Designing an antibody Fv against the Leishmania major Pescadillo BRCT domain

How can a binder cover a nonpolar helical surface while accommodating the lysine and arginines around it? This site on the BRCT domain of the Leishmania major Pescadillo homolog poses that problem. All structures and outcomes here are computed, not measured.

Target: KVRELFRGLTFFISREVPAKHFALVINACGGRVATDYVPSNITHVVVDRPALPPGMKKHDQLEYVQPQYIFDCLNARLVLPVTGYRI

Starting design: VH: QVQLVQSGAEVKKPGASVKVSCKASGYDIEEEQLNWMRQAPGQGLEWMGWIIQAFDLITYADKFQGRVTFTLDTSISTAYMELSRLRSDDTAVYYCARSDDDDDEYQEIIKIWGQGTLVTVSS VL: DVVMTQSPLSLPVTLGQPASISCRSSQSLLHTDGKNYLHWYLQKPGQSPQLLIYLASNRFSGVPDRFSGSGSGTDFTLKISRVEAEDVGVYYCMQSLHYPLTFGQGTKLEIK

Modelled complex:
């Protein structure tokens, strides 16, 4: 059931990522998009750069992934391992 | 200005199918979530499902699974809802509705509704 | 399915007086993101529904400030501080956290 693909997952989309279509897909698949970077409230951070943005402190409990992760999961109909998508 | 204009009223017999159209102006219909609802006479609203054509994402409410089909013809900016094997309790006004993508909350909030299409199913 | 229960179902109000409509859900509408996925719509006579309040308390663009929404979890309220003739119609709450999306039964507001 693709509408439940991201159930329980909350994504924060870094400001350099063009968020419209990613947010639409995340929501359509049962995920949530956070408006603020609050590590206790999110599970994944979407970053389109080789390093974290200035002022963004890394937290070990969060997955920091490239934007392509979201569409590859959708195309596969499966939450993929993050290993190949980590920044 | 965004508008959704639906096809005119229809009268159908039990067992037939109906296809309601929903024409969008002012935006690209295939990249938005388009919802379908219905409202039986004198009663409340019932959600039927949604479609996002650009990503091949479709959700039908379980009650309608197997009887309803959502499609789009992007060349004329028109969405369709087809309901088959009609029964008298399918008599309702059918609505298309979409969310506005200007929302800073990144939430799919149903904002713009078509004018409704009355479908009457009677012998 | 999440059941949305509105009270009252019929609400006669004198012009200029306040009105209050309750909506209770059978499951919490508060998501871990801190937002309540509860929305209010008005269906004026002969018209399609129109959005008034989204995410429990945010007024949609163009909605007069006499409309306000409040509540969290399972209990929500729509208030109209001073009812005007144009407010006549049926008010619906709707939840968007759980599939299928579900509406309350409606509250018919009339001028007495």
């Amino acid at each position: 059931k693709v509408r439940e693909l991201f159930r329980g997952l909350t994504f924060f989309i870094s400001r350099e990522v063009p968020a419209k279509h990613f947010a639409l897909v995340i929501n359509a698949c049962g995920g949530r998009v956070a408006t603020d970077y609050v590590p206790s409230n999110i599970t994944h951070v979407v970053v389109d750069r080789p390093a974290l943005p200035p002022g963004m402190k890394k937290h070990d409990q969060l997955e920091y992934v490239q934007p392509q992760y979201i569409f590859d999961c959708l195309n596969a109909r499966l939450v993929l391992p993050v290993t190949g998508y980590r920044i | 200005q965004v508008q959704l204009v639906q096809s005119g009223a229809e009268v159908k017999k039990p067992g037939a199918s109906v296809k309601v159209s929903c024409k969008a102006s002012g935006y690209d219909i295939e990249e938005e979530q388009l919802n379908w609802m219905r409202q039986a006479p004198g009663q409340g609203l019932e959600w039927m499902g949604w479609i996002i054509q650009a990503f091949d994402l479709i959700t039908y409410a379980d009650k309608f699974q197997g009887r309803v089909t959502f499609t789009l013809d992007t060349s004329i900016s028109t969405a369709y809802m087809e309901l088959s094997r009609l029964r008298s309790d399918d008599t309702a006004v059918y609505y298309c509705a979409r969310s506005d993508d200007d929302d800073d909350e990144y939430q799919e909030i149903i904002k713009i509704w078509g004018q409704g299409t009355l479908v009457t199913v009677s012998s | 399915d999440v059941v949305m229960t509105q009270s009252p179902l019929s609400l006669p109000v004198t012009l200029g007086q306040p009105a209050s409509i309750s909506c209770r859900s059978s499951q919490s509408l508060l998501h871990t993101d801190g937002k309540n996925y509860l929305h209010w719509y008005l269906q004026k006579p002969g018209q399609s529904p129109q959005l008034l309040i989204y995410l429990a308390s945010n007024r949609f663009s163009g909605v007069p400030d006499r409309f306000s929404g409040s509540g969290s979890g399972t209990d929500f309220t729509l208030k109209i501080s001073r009812v005007e003739a144009e407010d006549v119609g049926v008010y619906y709450c709707m939840q968007s956290l759980h599939y299928p999306l579900t509406f309350g039964q409606g509250t018919k507001l009339e001028i007495k």

HC and LC mark the binder's heavy and light chains, each numbered sequentially.

1. Problem: What does HC W50L/L57W, in CDR-H2, do to the starting design? Solution: It ranks far lower and is dropped. HC W50 originally rests against target A28, and HC L57 against target V2 and C29. Relocating the bulky ring may spoil that fit, but the variant has no reliable pose to check.

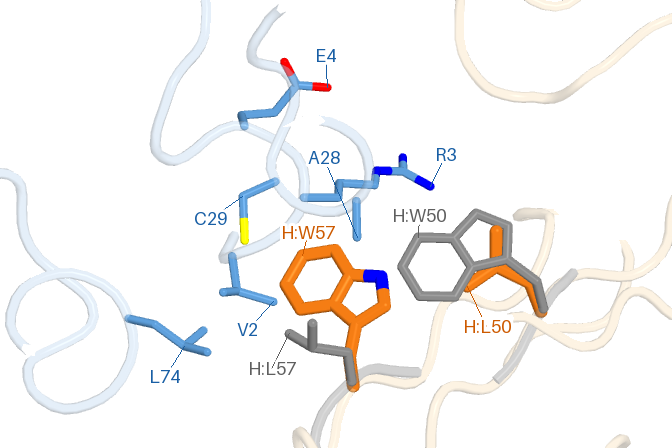
HC W50L/L57W is overlaid on the earlier pose near target V2, A28 and C29, with old side chains gray, new ones orange and target residues blue. Only one of the repeated predictions is pictured each time, with dashes for its possible hydrogen bonds; some don't hold up in repeat predictions, and the text doesn't count them.

2. Problem: How does HC F55L/LC Y37V fare? Solution: Predicted affinity falls sharply, so the start remains the current lead. There, HC F55 nestles among target H21, L24, V25 and F71, while LC Y37 lies against target R32. Smaller side chains probably cover these surfaces poorly, although the new arrangement is uncertain.

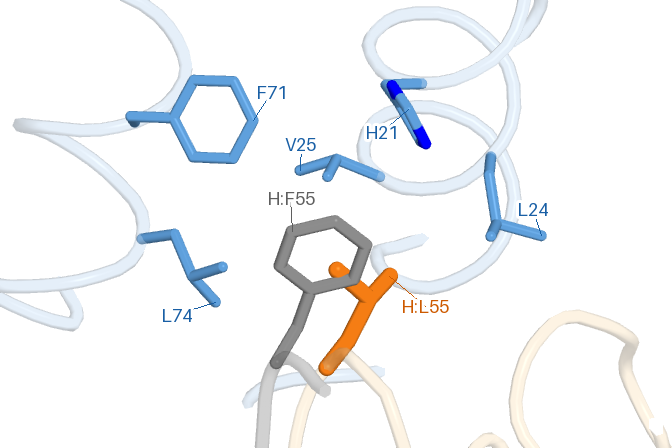
HC F55L is shown among target H21, L24, V25 and F71.

3. Problem: What about enlarging CDR-H2 side chains with HC I52W/F55W? Solution: The design comes out far behind in the prediction and is discarded. HC I52 and F55 both meet target L24, so two tryptophans may crowd one spot. No dependable pose emerges.

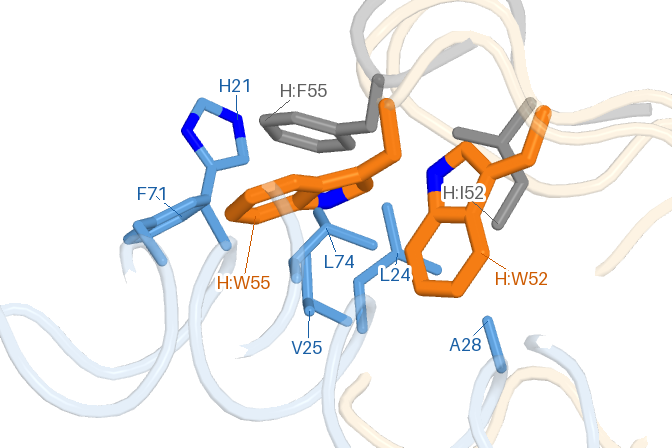
HC I52W/F55W is overlaid on the earlier pose near target L24, V25 and F71.

4. Problem: Where does HC D104K/LC Y99F rank? Solution: Higher, making it the current lead. HC 104, in CDR-H3, only grazes target T35 with either charge, and LC 99, in CDR-L3, stays against target R3 without its hydroxyl. Elsewhere, LC K35 gains a hydrogen bond to the target V33 backbone, LC H31 loses one to target R32, and HC Y106 leaves target A23. These mixed shifts do not clearly explain the gain.

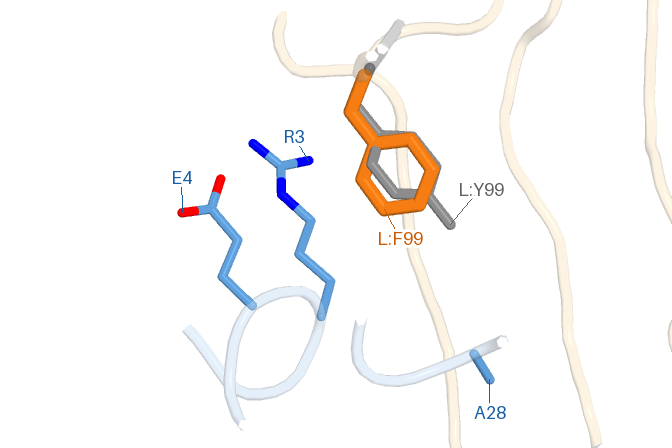
LC Y99F is shown beside target R3, E4 and A28.

5. Problem: What follows from HC Q107I/LC H31F? Solution: The modelled interaction gets much weaker, and neither change is kept. HC Q107 only brushes target N27, R32 and V33, whereas LC H31, in CDR-L1, sits against target R32. That makes the histidine the likelier loss, though no trustworthy pose confirms it.

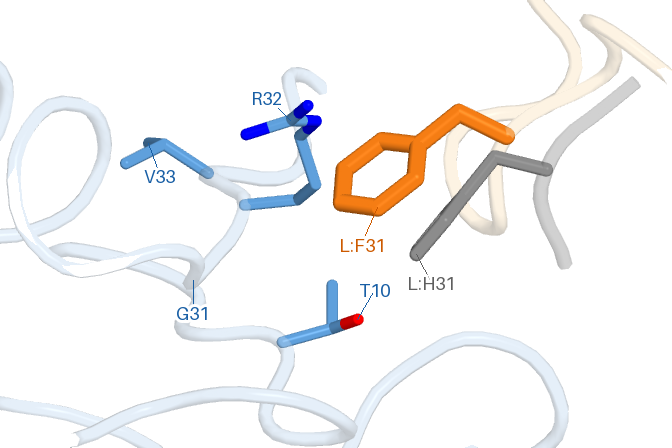
LC H31F is overlaid on the earlier pose near target T10 and R32.

6. Problem: How does HC Q33P/A54R compare? Solution: It ranks far worse and is set aside. HC Q33, in CDR-H1, skims target L24 and A28, and HC A54 has no lasting contact. Proline might distort the loop, or arginine might suit the basic surroundings poorly; the pose is too uncertain to tell.

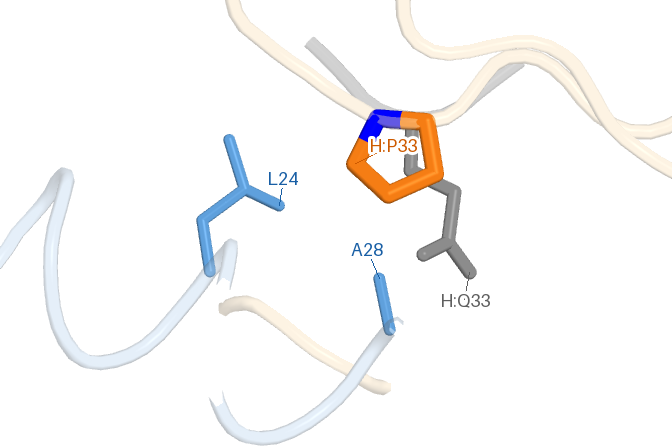
HC Q33P is overlaid on the earlier pose near target L24 and A28.

7. Problem: What happens when HC D101L/E105Y removes two CDR-H3 acids? Solution: Predicted affinity rises, and both changes carry forward. HC D101 hardly reaches target K20, but leucine settles against K20 and A23, plausibly matching the lysine's hydrocarbon stem and the alanine's methyl. HC 105 remains marginal to target V33 and T35, though its contribution cannot be separated.

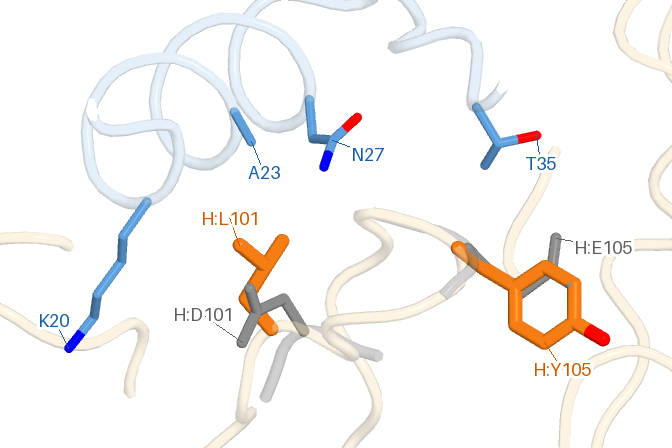
HC D101L/E105Y is shown with target K20, A23 and T35.

8. Problem: What is the effect of HC L101Q/Q107L? Solution: The ranking is about level, so the current lead stays. HC Q101 loses target A23 but keeps K20 and hydrogen-bonds to its backbone, perhaps an even trade. HC L107 only grazes target N27, and a backbone hydrogen bond appears between HC D56 and target R77.

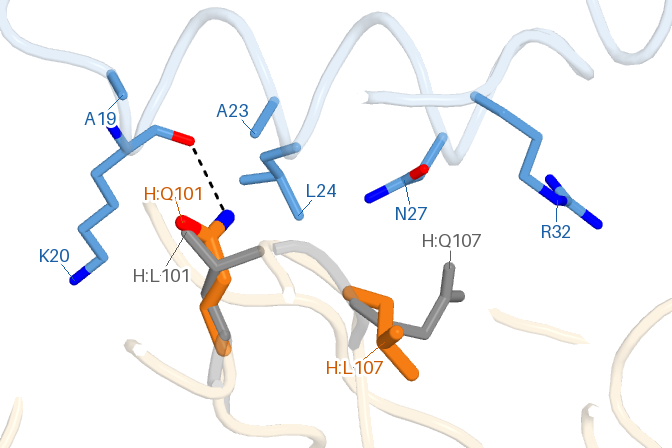
HC L101Q/Q107L is shown with target K20, A23 and N27.

9. Problem: How do the isoleucines of HC L57I/Q107I perform? Solution: The design comes out ahead in the prediction and becomes the current lead. HC 57 exchanges target V2 and C29 for A28 while retaining L74, so the differently branched chain may fit better. HC I107 merely brushes target N27. The backbone hydrogen bond between HC D56 and target R77 appears again, and HC Y106 leaves target A19. Tolerance of HC Q107I here casts further suspicion on LC H31F in design 5.

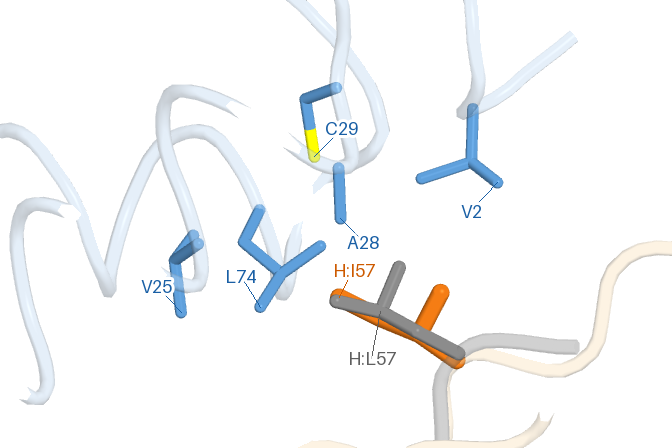
HC L57I is shown among target V2, A28, C29 and L74.

10. Problem: Where does HC F55L/LC L97N land? Solution: Far lower, and it is dropped. HC L55 keeps target L24 and V25 and reaches L74, but loses the rings of H21 and F71. Target K20 switches its salt bridge from HC E32 to HC D103, HC E108 leaves target L24, and HC Y106 trades target T35 for A19 and A23. Since LC 97 only skims target R32 either way, the missing phenyl ring is the likelier cause.

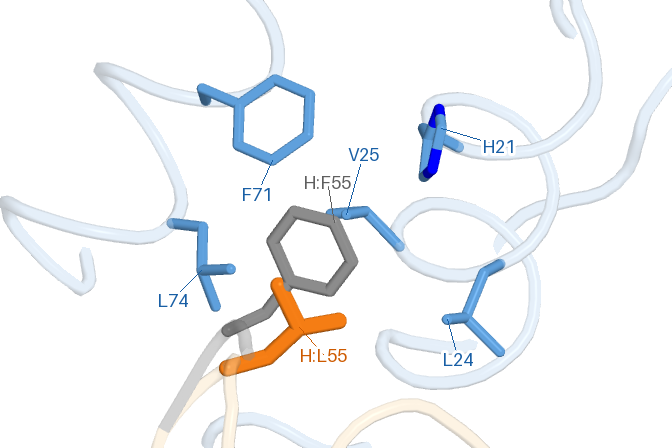
HC F55L is shown with target H21, L24, V25, F71 and L74.

11. Problem: What does HC Q33V/LC H31Y bring? Solution: Predicted affinity falls steeply, leaving the current lead in place. HC Q33 lightly touches target L24 and A28, and LC H31 leans on target R32; their replacements cannot be placed reliably. As in design 5, a larger ring at LC 31 may fit badly, but valine could also be responsible.

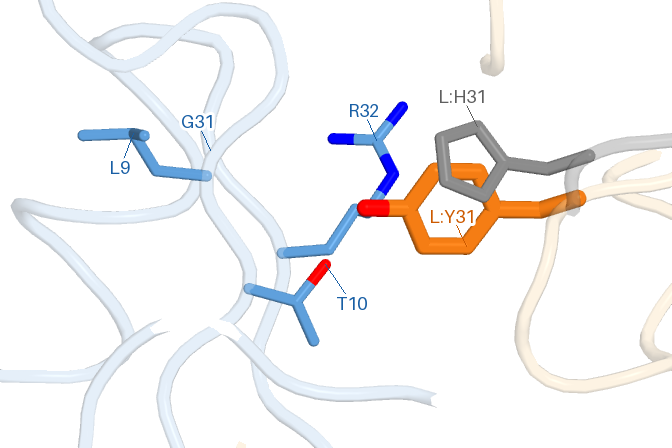
LC H31Y is overlaid on the earlier pose near target T10 and R32.

12. Problem: What if HC I57L/LC F99Y restores two starting residues? Solution: The design ranks worse, so HC I57 and LC F99 stay. Leucine returns to target V2 and C29, keeping L74 but giving up A28, while tyrosine still meets target R3. This suggests that at least one of the earlier changes helps.

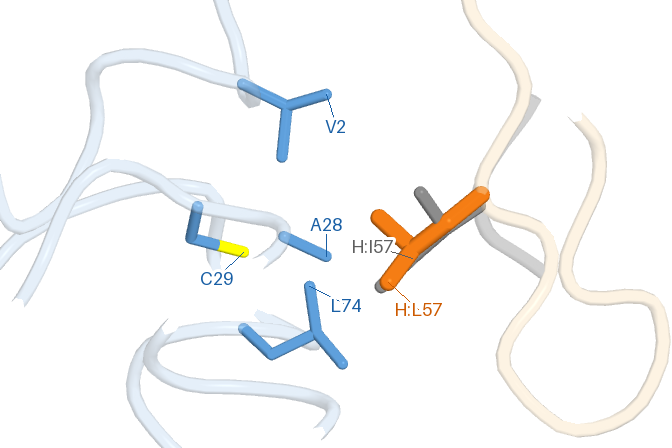
HC I57L is shown among target V2, A28, C29 and L74.

13. Problem: How does the interface respond to HC E31R/LC Y37H? Solution: The modelled interaction gets far weaker, and the changes are discarded. The pose shifts, and neither new residue holds a steady contact. HC E31 only grazes target H21 and L24, but LC Y37 both covers and hydrogen-bonds to target R32. Losing that pairing probably matters, though the charge reversal may too.

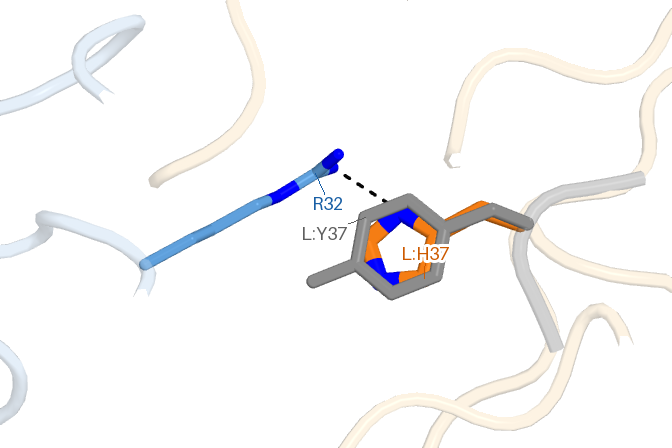
LC Y37H is shown near target R32, with the old binder overlaid on the new pose.

14. Problem: What results from HC W50L/L101W? Solution: The ranking hardly moves, and the current lead stands. HC 50 loses its slight touch on target A28, while HC W101 adds target A19 to K20 and A23. HC I57, HC Y106 and LC H31 pick up target V25, A19 and T10, respectively. Gains may offset a loss, or both changes may be neutral, which would implicate HC L57W in design 1.

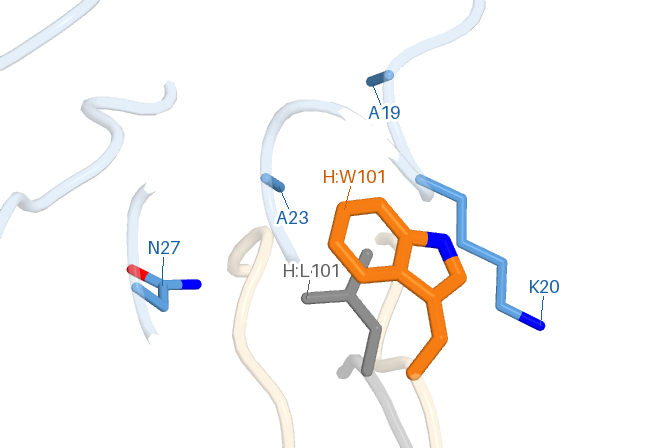
HC L101W is shown beside target A19, K20 and A23.

15. Problem: How does HC L101D/LC Y37V rank? Solution: Far lower, and it is not retained. It removes both the leucine on target K20 and A23 and the tyrosine on target R32. Either loss could matter, and no credible pose distinguishes them.

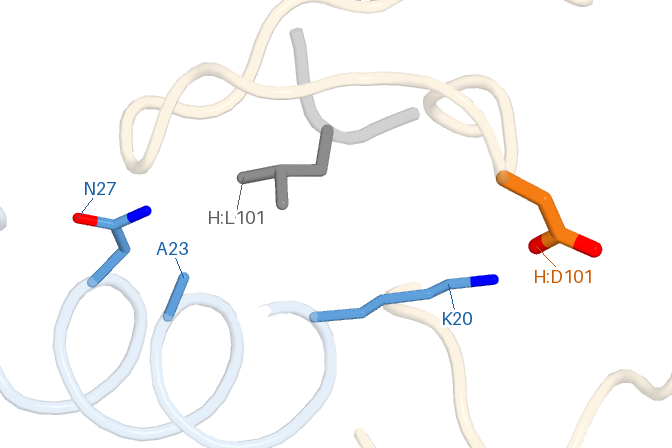
HC L101D is overlaid on the earlier pose near target K20 and A23.

The best overall is design 9, which ranks far above the start and has a confidently predicted interface. It carries HC L57I/D101L/D104K/E105Y/Q107I and LC Y99F.

Final design: VH: QVQLVQSGAEVKKPGASVKVSCKASGYDIEEEQLNWMRQAPGQGLEWMGWIIQAFDIITYADKFQGRVTFTLDTSISTAYMELSRLRSDDTAVYYCARSDLDDKYYIEIIKIWGQGTLVTVSS VL: DVVMTQSPLSLPVTLGQPASISCRSSQSLLHTDGKNYLHWYLQKPGQSPQLLIYLASNRFSGVPDRFSGSGSGTDFTLKISRVEAEDVGVYYCMQSLHFPLTFGQGTKLEIK

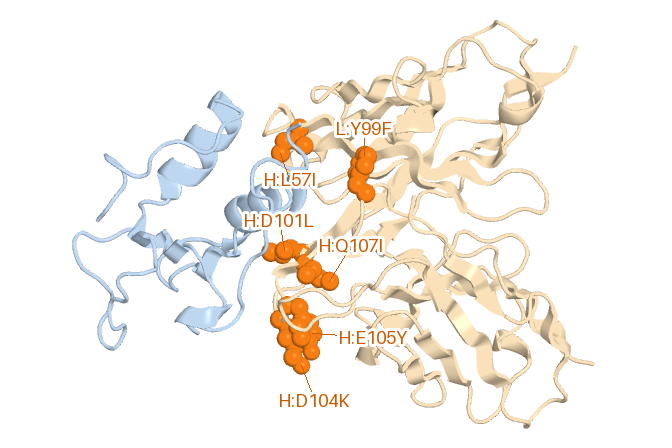
The final complex shows the target in pale blue, the binder in pale orange and side chains changed from the start as orange spheres.

The predictions favor a nonpolar core, with HC F55 among target H21, L24, V25 and F71, HC I52 on target L24, and HC I57 on target A28 and L74. Facing target K20, HC 101 appears to prefer an uncharged residue, whether leucine, glutamine or tryptophan, while HC E32 supplies the salt bridge. HC Y106 covers target V33 and T35 and makes a backbone hydrogen bond with target N27. Rings meet the arginines: LC H31 and Y37 at target R32, and LC F99 at target R3.

Because changes come in pairs, individual preferences remain inferences. With that caution, the predictions argue against replacing HC F55, LC H31 or LC Y37, putting tryptophan at HC 52 or 57, placing proline or valine at HC 33, and returning aspartate to HC 101.